# Side-chain swaps in a minibinder against DinB

The target is the damage-inducible protein DinB from a Chlorobiota bacterium.

Target sequence: MTSLQQFRRLFEYEQWCAARIRTSLESISPAAHADDRYQRALALVGHIAAAQLLWLWRIAGGTAPATPFPDVSTPEHATAMLGEGIARWQDYLSRCSEEDLAQVVQYRTTTGAPYENTIEEILMQVLLHGAYHRGQIALLVRQLGGQPAVTDFIAWVRS

Starting binder: QLELFKFDAQDDDDRLFQLELNLKIIKKHGDSPEARAALAEVEAEKKEFLAEVAARIAASSGSSQ

The predicted pose of the binder on its target:
Amino acid sequence: MTSLQQFRRLFEYEQWCAARIRTSLESISPAAHADDRYQRALALVGHIAAAQLLWLWRIAGGTAPATPFPDVSTPEHATAMLGEGIARWQDYLSRCSEEDLAQVVQYRTTTGAPYENTIEEILMQVLLHGAYHRGQIALLVRQLGGQPAVTDFIAWVRS
Amino acid sequence: QLELFKFDAQDDDDRLFQLELNLKIIKKHGDSPEARAALAEVEAEKKEFLAEVAARIAASSGSSQ
């Protein structure tokens, strides 16, 4: 399996995660929806999606995202944003070659600091950043009395 | 009740996201001594963070004069 084939496979995993997170957020009782932790969990899903779009914009250009900090109101809205980000990455990767992964991208962070990274490094950041925040989401869901999603990569491989 | 989500080991984009989310949460609670104290804390943290970023940008530009 080439590196590019592995990244394409990892975005299938991202789709699986998004579906499980939606079910997990929906397991939280409406009585808990007034809790700030519910809004934080929704915002974290939206943030994963916003980061996906921001990184793709840094690579491929086009229209910059309106905000890196989208407002999110429901599990459906949050995971719809995530599904869009995943679909756009899958489309981008369908047009990539293995050689593109080594291309260096120059960009600025949201605070204006300049950096440069390869597309391969950016893909790793997008995927690992998502996994990091899914851990935070799972903890918040448990604290809210809901059912945390199991999104370990190895659980997907075994399924 | 008004709990701030704090993570120190994050990159700049995620630190800014966290600060902005805390500000949104505080503003939903309206005006109270607790909300004012929380706002002052988060605004001070954001100011320190932006100053830290500005210093890193200045240092990476170097000084050749």
């Amino acid at each position: 399996m080439t590196s590019l084939q592995q990244f394409r496979r990892l975005f299938e995993y991202e789709q699986w995660c998004a579906a499980r997170i939606r079910t997990s957020l929906e397991s939280i009782s409406p009585a808990a929806h007034a809790d700030d932790r519910y809004q934080r969990a929704l915002a974290l899903v939206g943030h994963i999606a916003a980061a996906q779009l921001l990184w793709l914009w840094r690579i491929a250009g086009g229209t910059a995202p309106a905000t890196p900090f989208p407002d999110v109101s429901t599990p459906e809205h949050a995971t719809a944003m995530l599904g869009e980000g995943i679909a756009r990455w899958q489309d981008y990767l369908s047009r990539c070659s293995e050689e593109d992964l080594a291309q260096v991208v120059q960009y600025r962070t949201t605070t204006g600091a300049p950096y440069e990274n390869t597309i391969e490094e950016i893909l790793m950041q997008v995927l690992l950043h998502g996994a990091y925040h899914r851990g935070q989401i799972a903890l918040l869901v448990r604290q809210l009395g809901g059912q945390p999603a199991v999104t370990d990569f190895i659980a997907w491989v075994r399924s | 009740q008004l709990e701030l989500f704090k993570f120190d080991a994050q990159d700049d984009d995620d630190r800014l996201f966290q600060l902005e989310l805390n500000l949104k949460i505080i503003k939903k609670h309206g005006d109270s001594p607790e909300a004012r104290a929380a706002l002052a804390e988060v605004e001070a943290e954001k100011k320190e963070f932006l100053a830290e970023v500005a210093a890193r940008i200045a240092a990476s530009s170097g000084s050749s004069q």

Nothing was measured in a lab: every structure and outcome here is a computed prediction.

Round 1. The swaps were Asp13→Glu + Lys24→Arg + His29→Tyr, in the binder's first helix. Asp13 had paired with target Arg58 and hydrogen-bonded to Thr110, Lys24 had bonded to the target's Phe69 backbone and Asp71, and His29 to target Asp36. Against the starting design, the combination likely lost on binding and was dropped. Glu13 and Tyr29 kept their predecessors' contacts, while Arg24 gained the target's Pro70 backbone but gave up the Asp71 salt bridge. No single swap could be blamed.

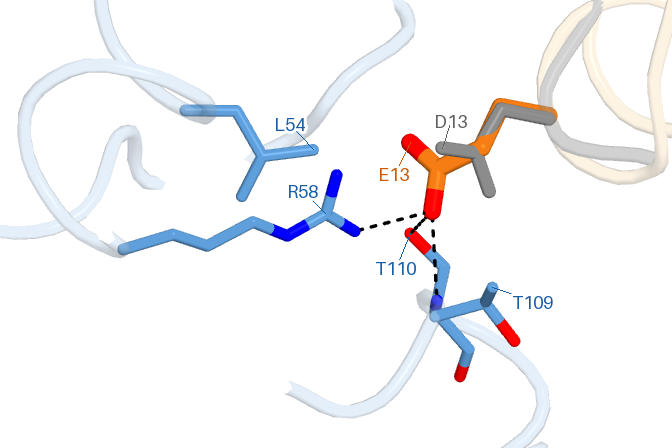
Asp13→Glu beside target Leu54, Arg58, Thr109 and Thr110, with the old side chain gray, the new one orange and the target's residues blue. In every panel, a dashed line is a polar contact in that particular model; the discussion ignores those that don't recur across predictions.

Round 2. Ser64→Phe changed a residue in the binder's C-terminal tail that had no lasting target contact. The swap did not appreciably alter predicted binding and was not kept. The new ring found no stable partner either.

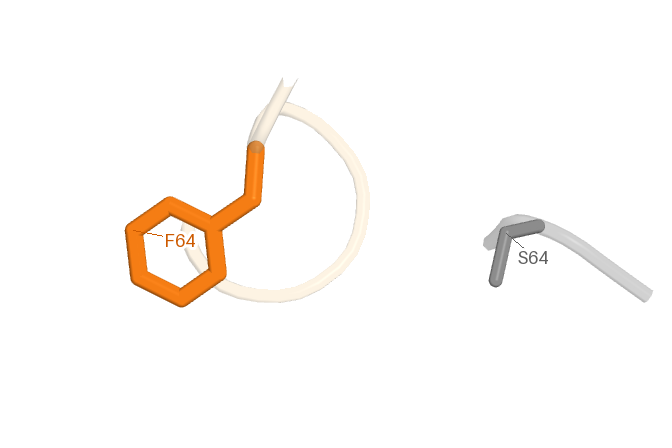
Ser64→Phe, with the old binder laid onto the new pose and no target residue close enough to draw.

Round 3. Phe5→Trp enlarged a ring in the binder's N-terminal loop that had rested on target Arg40 and Gln136. Predicted binding was enhanced, making this the best design so far. Trp5 retained those partners and added target Leu44 and Leu140, so the broader indole probably covered hydrophobic surface that phenylalanine had left exposed.

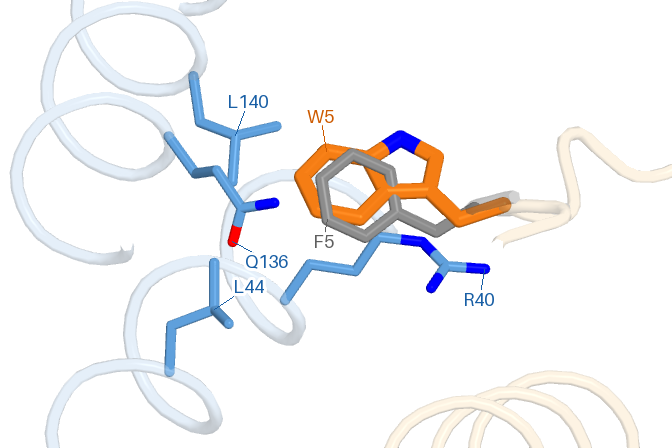
Phe5→Trp among target Arg40, Leu44, Gln136 and Leu140.

Round 4. Ser64→Phe was tried on the Trp5 design, where the serine still had no regular partner. Against the best design so far, it likely tied on binding and was set aside. Phe64 again did not settle on the target.

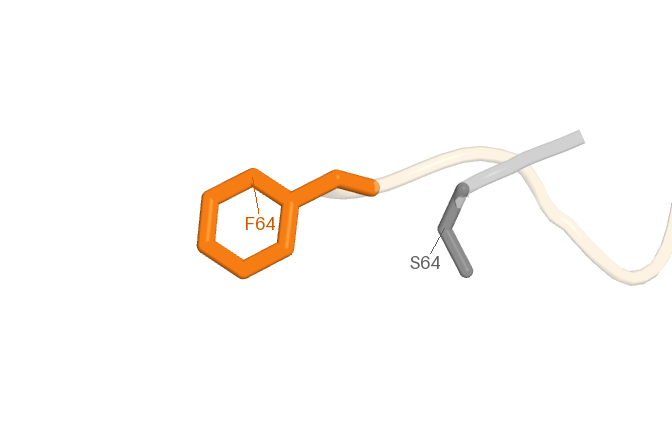
Ser64→Phe, with the old binder superposed on the new pose and no target residue near enough to show.

Round 5. Asp14→Leu + Phe17→Tyr + Gln18→Tyr altered the binder's first helix. Asp14 had hydrogen-bonded to target His47, His129 and His133, Phe17 had packed against target Ala43, Leu44, His47 and Phe69, and Gln18 had only grazed target Arg40 and Leu44. The change severely impaired predicted binding and was discarded. The complex could not be modelled reliably. Leucine cannot hydrogen-bond through its side chain, and the tyrosines may have crowded the site, but these effects could not be separated.

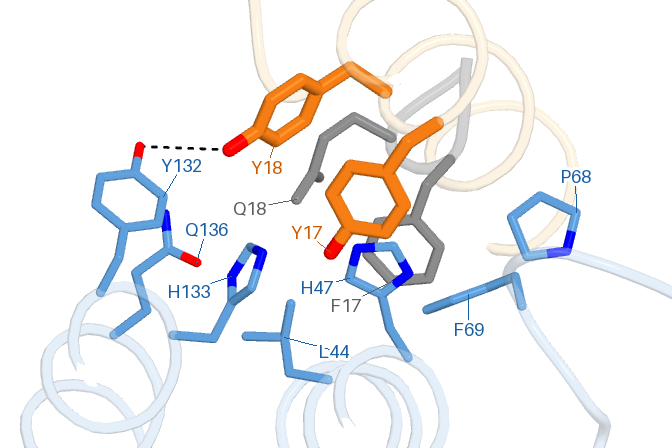
Phe17→Tyr and Gln18→Tyr near target Leu44, His47, Phe69, His133 and Gln136.

Round 6. Lys24→Arg was tested alone, replacing the binder lysine that bonded to the target's Phe69 backbone and Asp71. Predicted binding was preserved, and lysine stayed. Arg24 hydrogen-bonded to the Phe69 and Pro70 backbones and lay against Asp71 without a salt bridge, apparently an even trade.

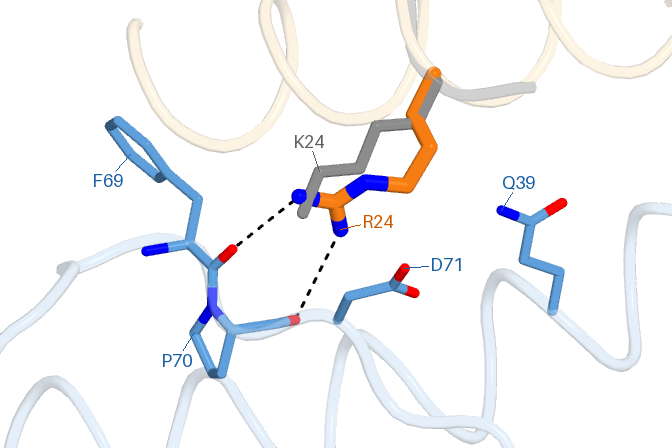
Lys24→Arg beside target Gln39, Phe69, Pro70 and Asp71.

Round 7. The binder received Glu3→Asn + Asp14→Leu + Phe49→Ile. Glu3 had made a backbone hydrogen bond to target Arg40, Asp14 had engaged the target's histidine cluster, and Phe49, in the second helix, had touched target Thr111. Against the best design so far, this set likely lost heavily on binding and was dropped. No dependable pose emerged. Asp14→Leu, shared with round 5, was the natural suspect, although it was never tested alone.

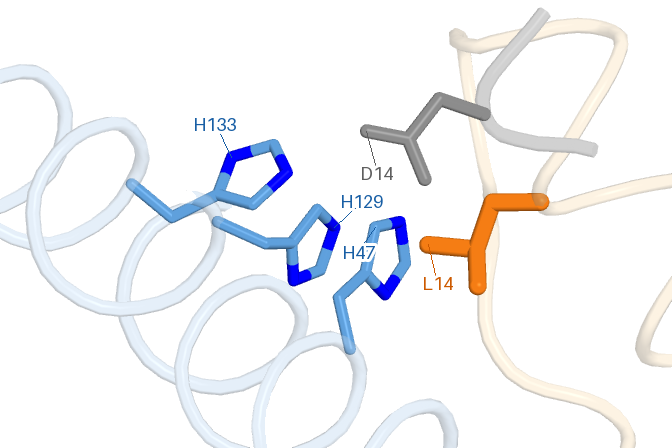
Asp14→Leu facing target His47, His129 and His133.

Round 8. Phe17→Leu replaced the binder ring nestled among target Ala43, Leu44, His47 and Phe69. The swap sharply weakened predicted binding and was rejected. The binder could no longer be placed with confidence. Hydrophobicity alone seemed insufficient here, probably because the pocket needed the size and flat face of a ring.

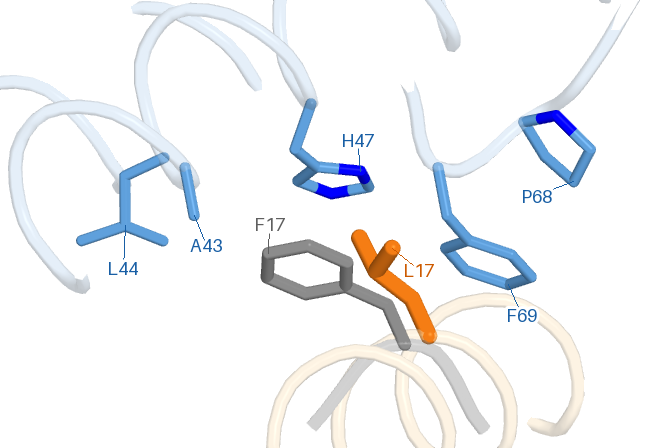
Phe17→Leu among target Ala43, Leu44, His47, Pro68 and Phe69.

Round 9. Leu2→Gly removed a side chain near the binder's N-terminus that only brushed target Asp36. Predicted binding was diminished, so leucine remained. Gly2 made no lasting contact, and neighbouring Glu3 lost its backbone hydrogen bond to target Arg40. Glycine's flexibility may have loosened the loop.

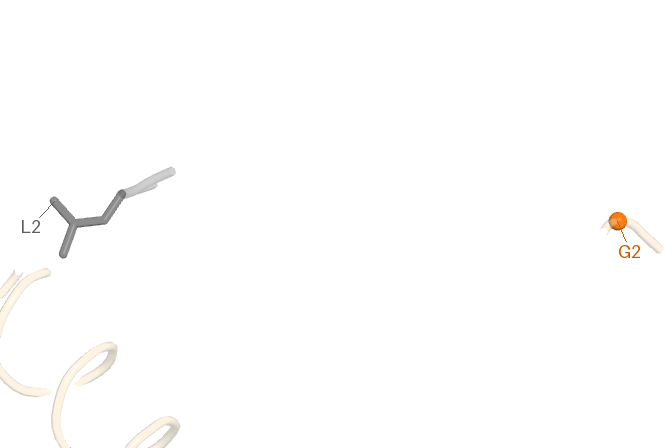
Leu2→Gly, with the old binder laid onto the new pose and no target residue within drawing range.

Round 10. The binder swaps were Trp5→Phe + Asp13→Glu + Ala35→Val. Trp5 had covered target Arg40, Leu44, Gln136 and Leu140, Asp13 had engaged target Arg58, Thr109 and Thr110, and Ala35, in the second helix, had no regular target contact. Against the best design so far, the trio likely lost on binding and was not kept. Glu13 retained its partners and Val35 found none, while Phe5 lost Leu44 and Gln136, and Glu3's bond to Arg40 disappeared. Given round 3, the smaller ring was the likeliest cause.

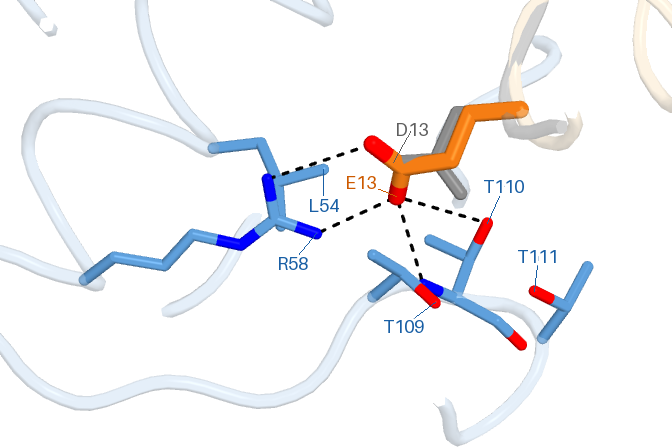
Asp13→Glu near target Leu54, Arg58, Thr109, Thr110 and Thr111.

Round 11. Asp13→Glu + Asp14→Glu lengthened the binder acids that faced target Arg58 and Thr110, and the target histidines, respectively. The change boosted predicted binding and became the best design so far. Both glutamates kept the polar contacts, Glu14 also packed against target His47, and binder Leu16 reached target Thr111. The extra methylene at position 14 may have improved the fit while preserving the carboxylate, though neither swap was isolated.

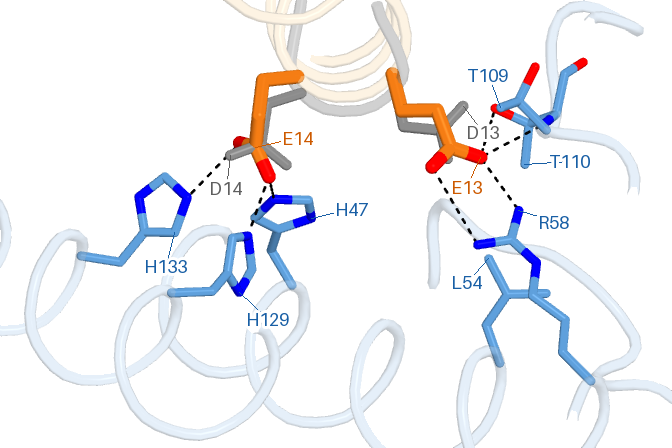
Asp13→Glu and Asp14→Glu with target His47, Arg58, Thr110, His129 and His133.

Round 12. Asp8→Ile changed a residue in the binder's N-terminal loop with no persistent target partner. Predicted binding was essentially preserved, and the swap was left out. Ile8 only skimmed target Tyr132, probably burying too little surface to matter.

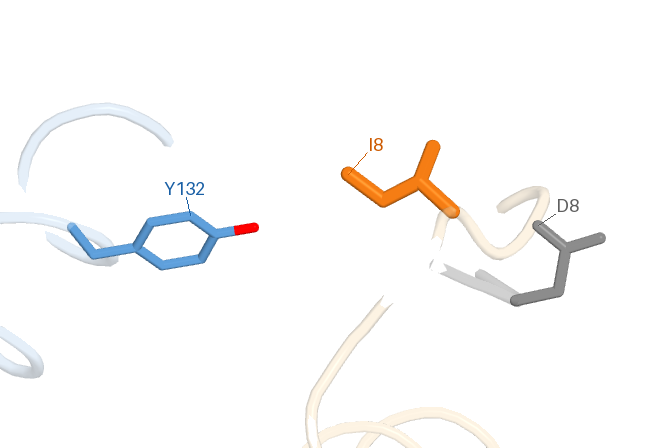
Asp8→Ile near target Tyr132, with the old binder laid onto the new pose.

Round 13. Leu2→Ile + Lys24→Arg replaced the binder leucine that grazed target Asp36 and the lysine that bonded to target Asp71 and the Phe69 and Pro70 backbones. Against the best design so far, the pair likely tied on binding and was not adopted. Ile2 still grazed Asp36. Arg24 kept the backbone bonds and exchanged the salt bridge for packing, much as in round 6.

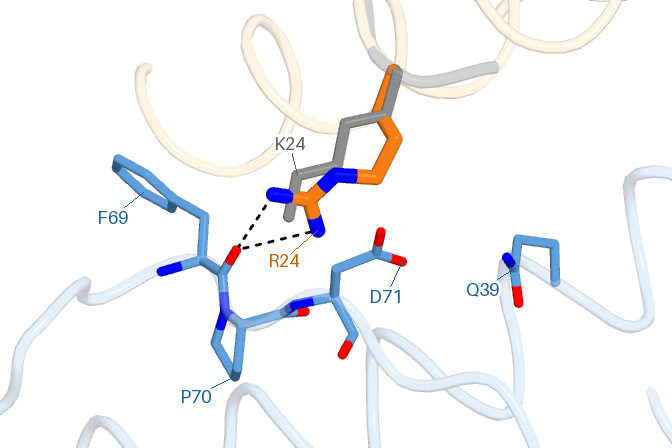
Lys24→Arg alongside target Gln39, Phe69, Pro70 and Asp71.

Round 14. Glu14→Ala + Leu16→Met + Asn22→Asp altered the binder's first helix. Glu14 had held the target histidines, Leu16 had packed against target Phe69 and Thr111, and Asn22 had hydrogen-bonded to target Arg40. The change greatly impaired predicted binding and was discarded. No trustworthy complex was obtained. As in rounds 5 and 7, the acid at position 14 was missing, which suggested an anchoring role without ruling out harm from the other swaps.

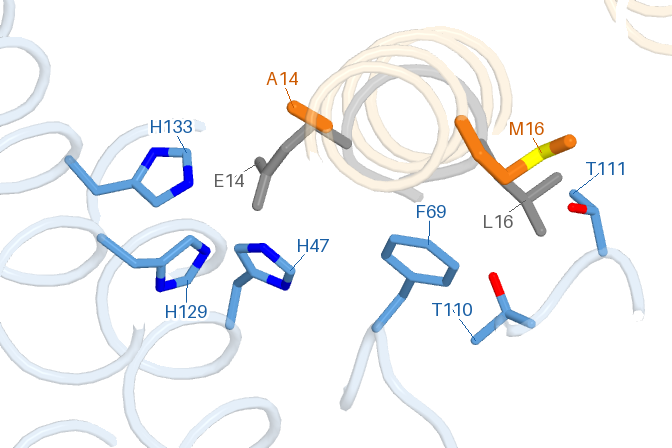
Leu16→Met and Glu14→Ala near target His47, Phe69, Thr111, His129 and His133.

Round 15. The binder received Phe49→His + Ser61→Gly + Ser64→Phe. Phe49 had rested on target Thr111, while neither tail serine had a lasting contact. Predicted binding was enhanced, and all these swaps entered the best design so far. His49 only brushed Thr111 and Gly61 had no partner, but Phe64 now lay against target Gln106, Tyr107, Pro114, Tyr115 and Glu116. Binder Leu50 and Ile57 also reached target Thr111 and Pro114, respectively. Since Phe64 had made no difference in rounds 2 and 4, its new setting probably mattered, perhaps because Gly61 let the tail turn toward this strand surface.

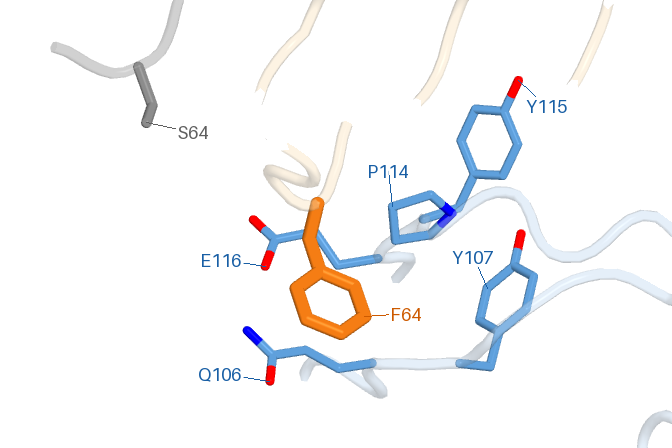
Ser64→Phe with target Gln106, Tyr107, Pro114, Tyr115 and Glu116, the old binder laid onto the new pose.

Round 16. Leu21→Phe enlarged a residue in the binder's first helix that packed against target Arg40 and Ala43. Against the best design so far, it likely lost badly on binding and was rejected. Phe21 added target Gln39, but binder Asn22 lost its bond to Arg40, Lys24 its bond to Pro70, and Trp5 its contact with Leu140. The ring was probably too bulky and nudged its neighbours out of position.

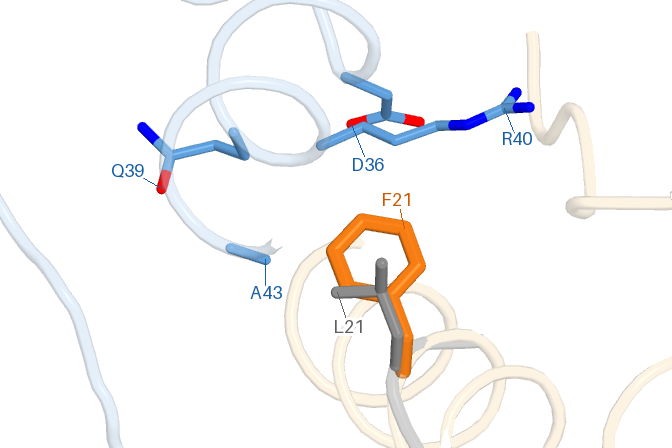
Leu21→Phe beside target Asp36, Gln39, Arg40 and Ala43.

Round 17. Leu2→Ile + Lys6→Arg + Ser60→Asn changed the binder's N-terminal loop and second helix. Leu2 had lightly touched target Asp36, and the others had no regular partners. The change left predicted binding about the same and was not kept. None of the new residues held a contact, consistent with peripheral positions.

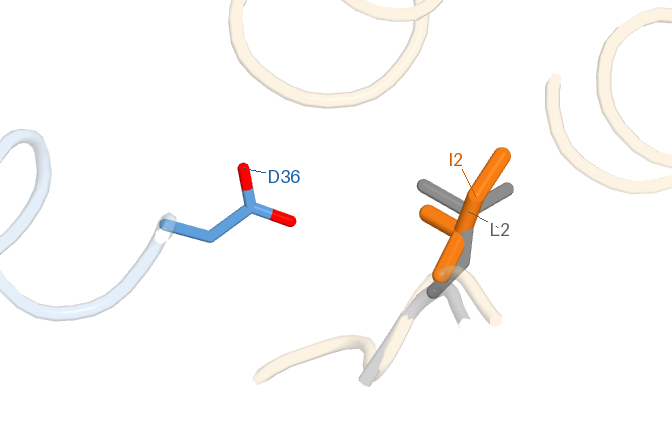
Leu2→Ile near target Asp36.

The best design overall came from round 15 and carried Phe5→Trp + Asp13→Glu + Asp14→Glu + Phe49→His + Ser61→Gly + Ser64→Phe. It was predicted to bind far better than the start, with a confidently modelled interface.

Final binder: QLELWKFDAQDDEERLFQLELNLKIIKKHGDSPEARAALAEVEAEKKEHLAEVAARIAASGGSFQ

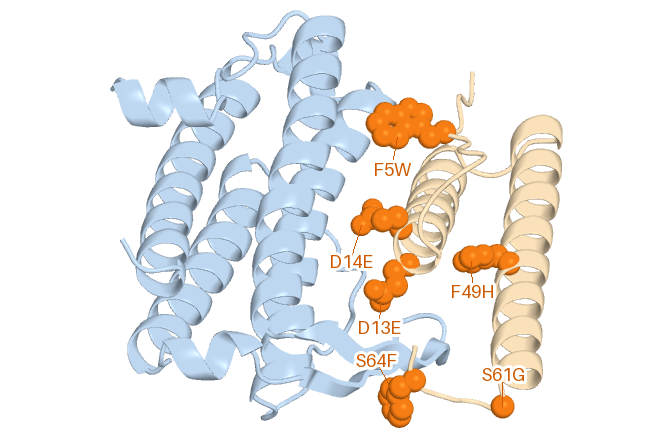
The final complex, with the target pale blue, the binder pale orange and side chains that differ from the start as orange spheres.

For this target, the predictions favored an acid at binder position 14 facing target His47, His129 and His133, and another at 13 facing Arg58 and Thr110, with glutamates at both doing best. They favored binder Phe17 in the pocket formed by target Leu44, His47 and Phe69, a leucine-sized residue at 21 against Arg40 and Ala43, and a broad tryptophan at 5 over Arg40, Leu44 and Leu140. Either lysine or arginine suited binder position 24, beside the target's Phe69–Asp71 loop. Binder Phe64 found the strands around target Tyr107 and Tyr115 only in the design that also had His49 and Gly61. The predictions argued against glycine at 2, leucine at 17, phenylalanine at 21 and, on evidence from combined swaps only, a nonpolar residue at 14.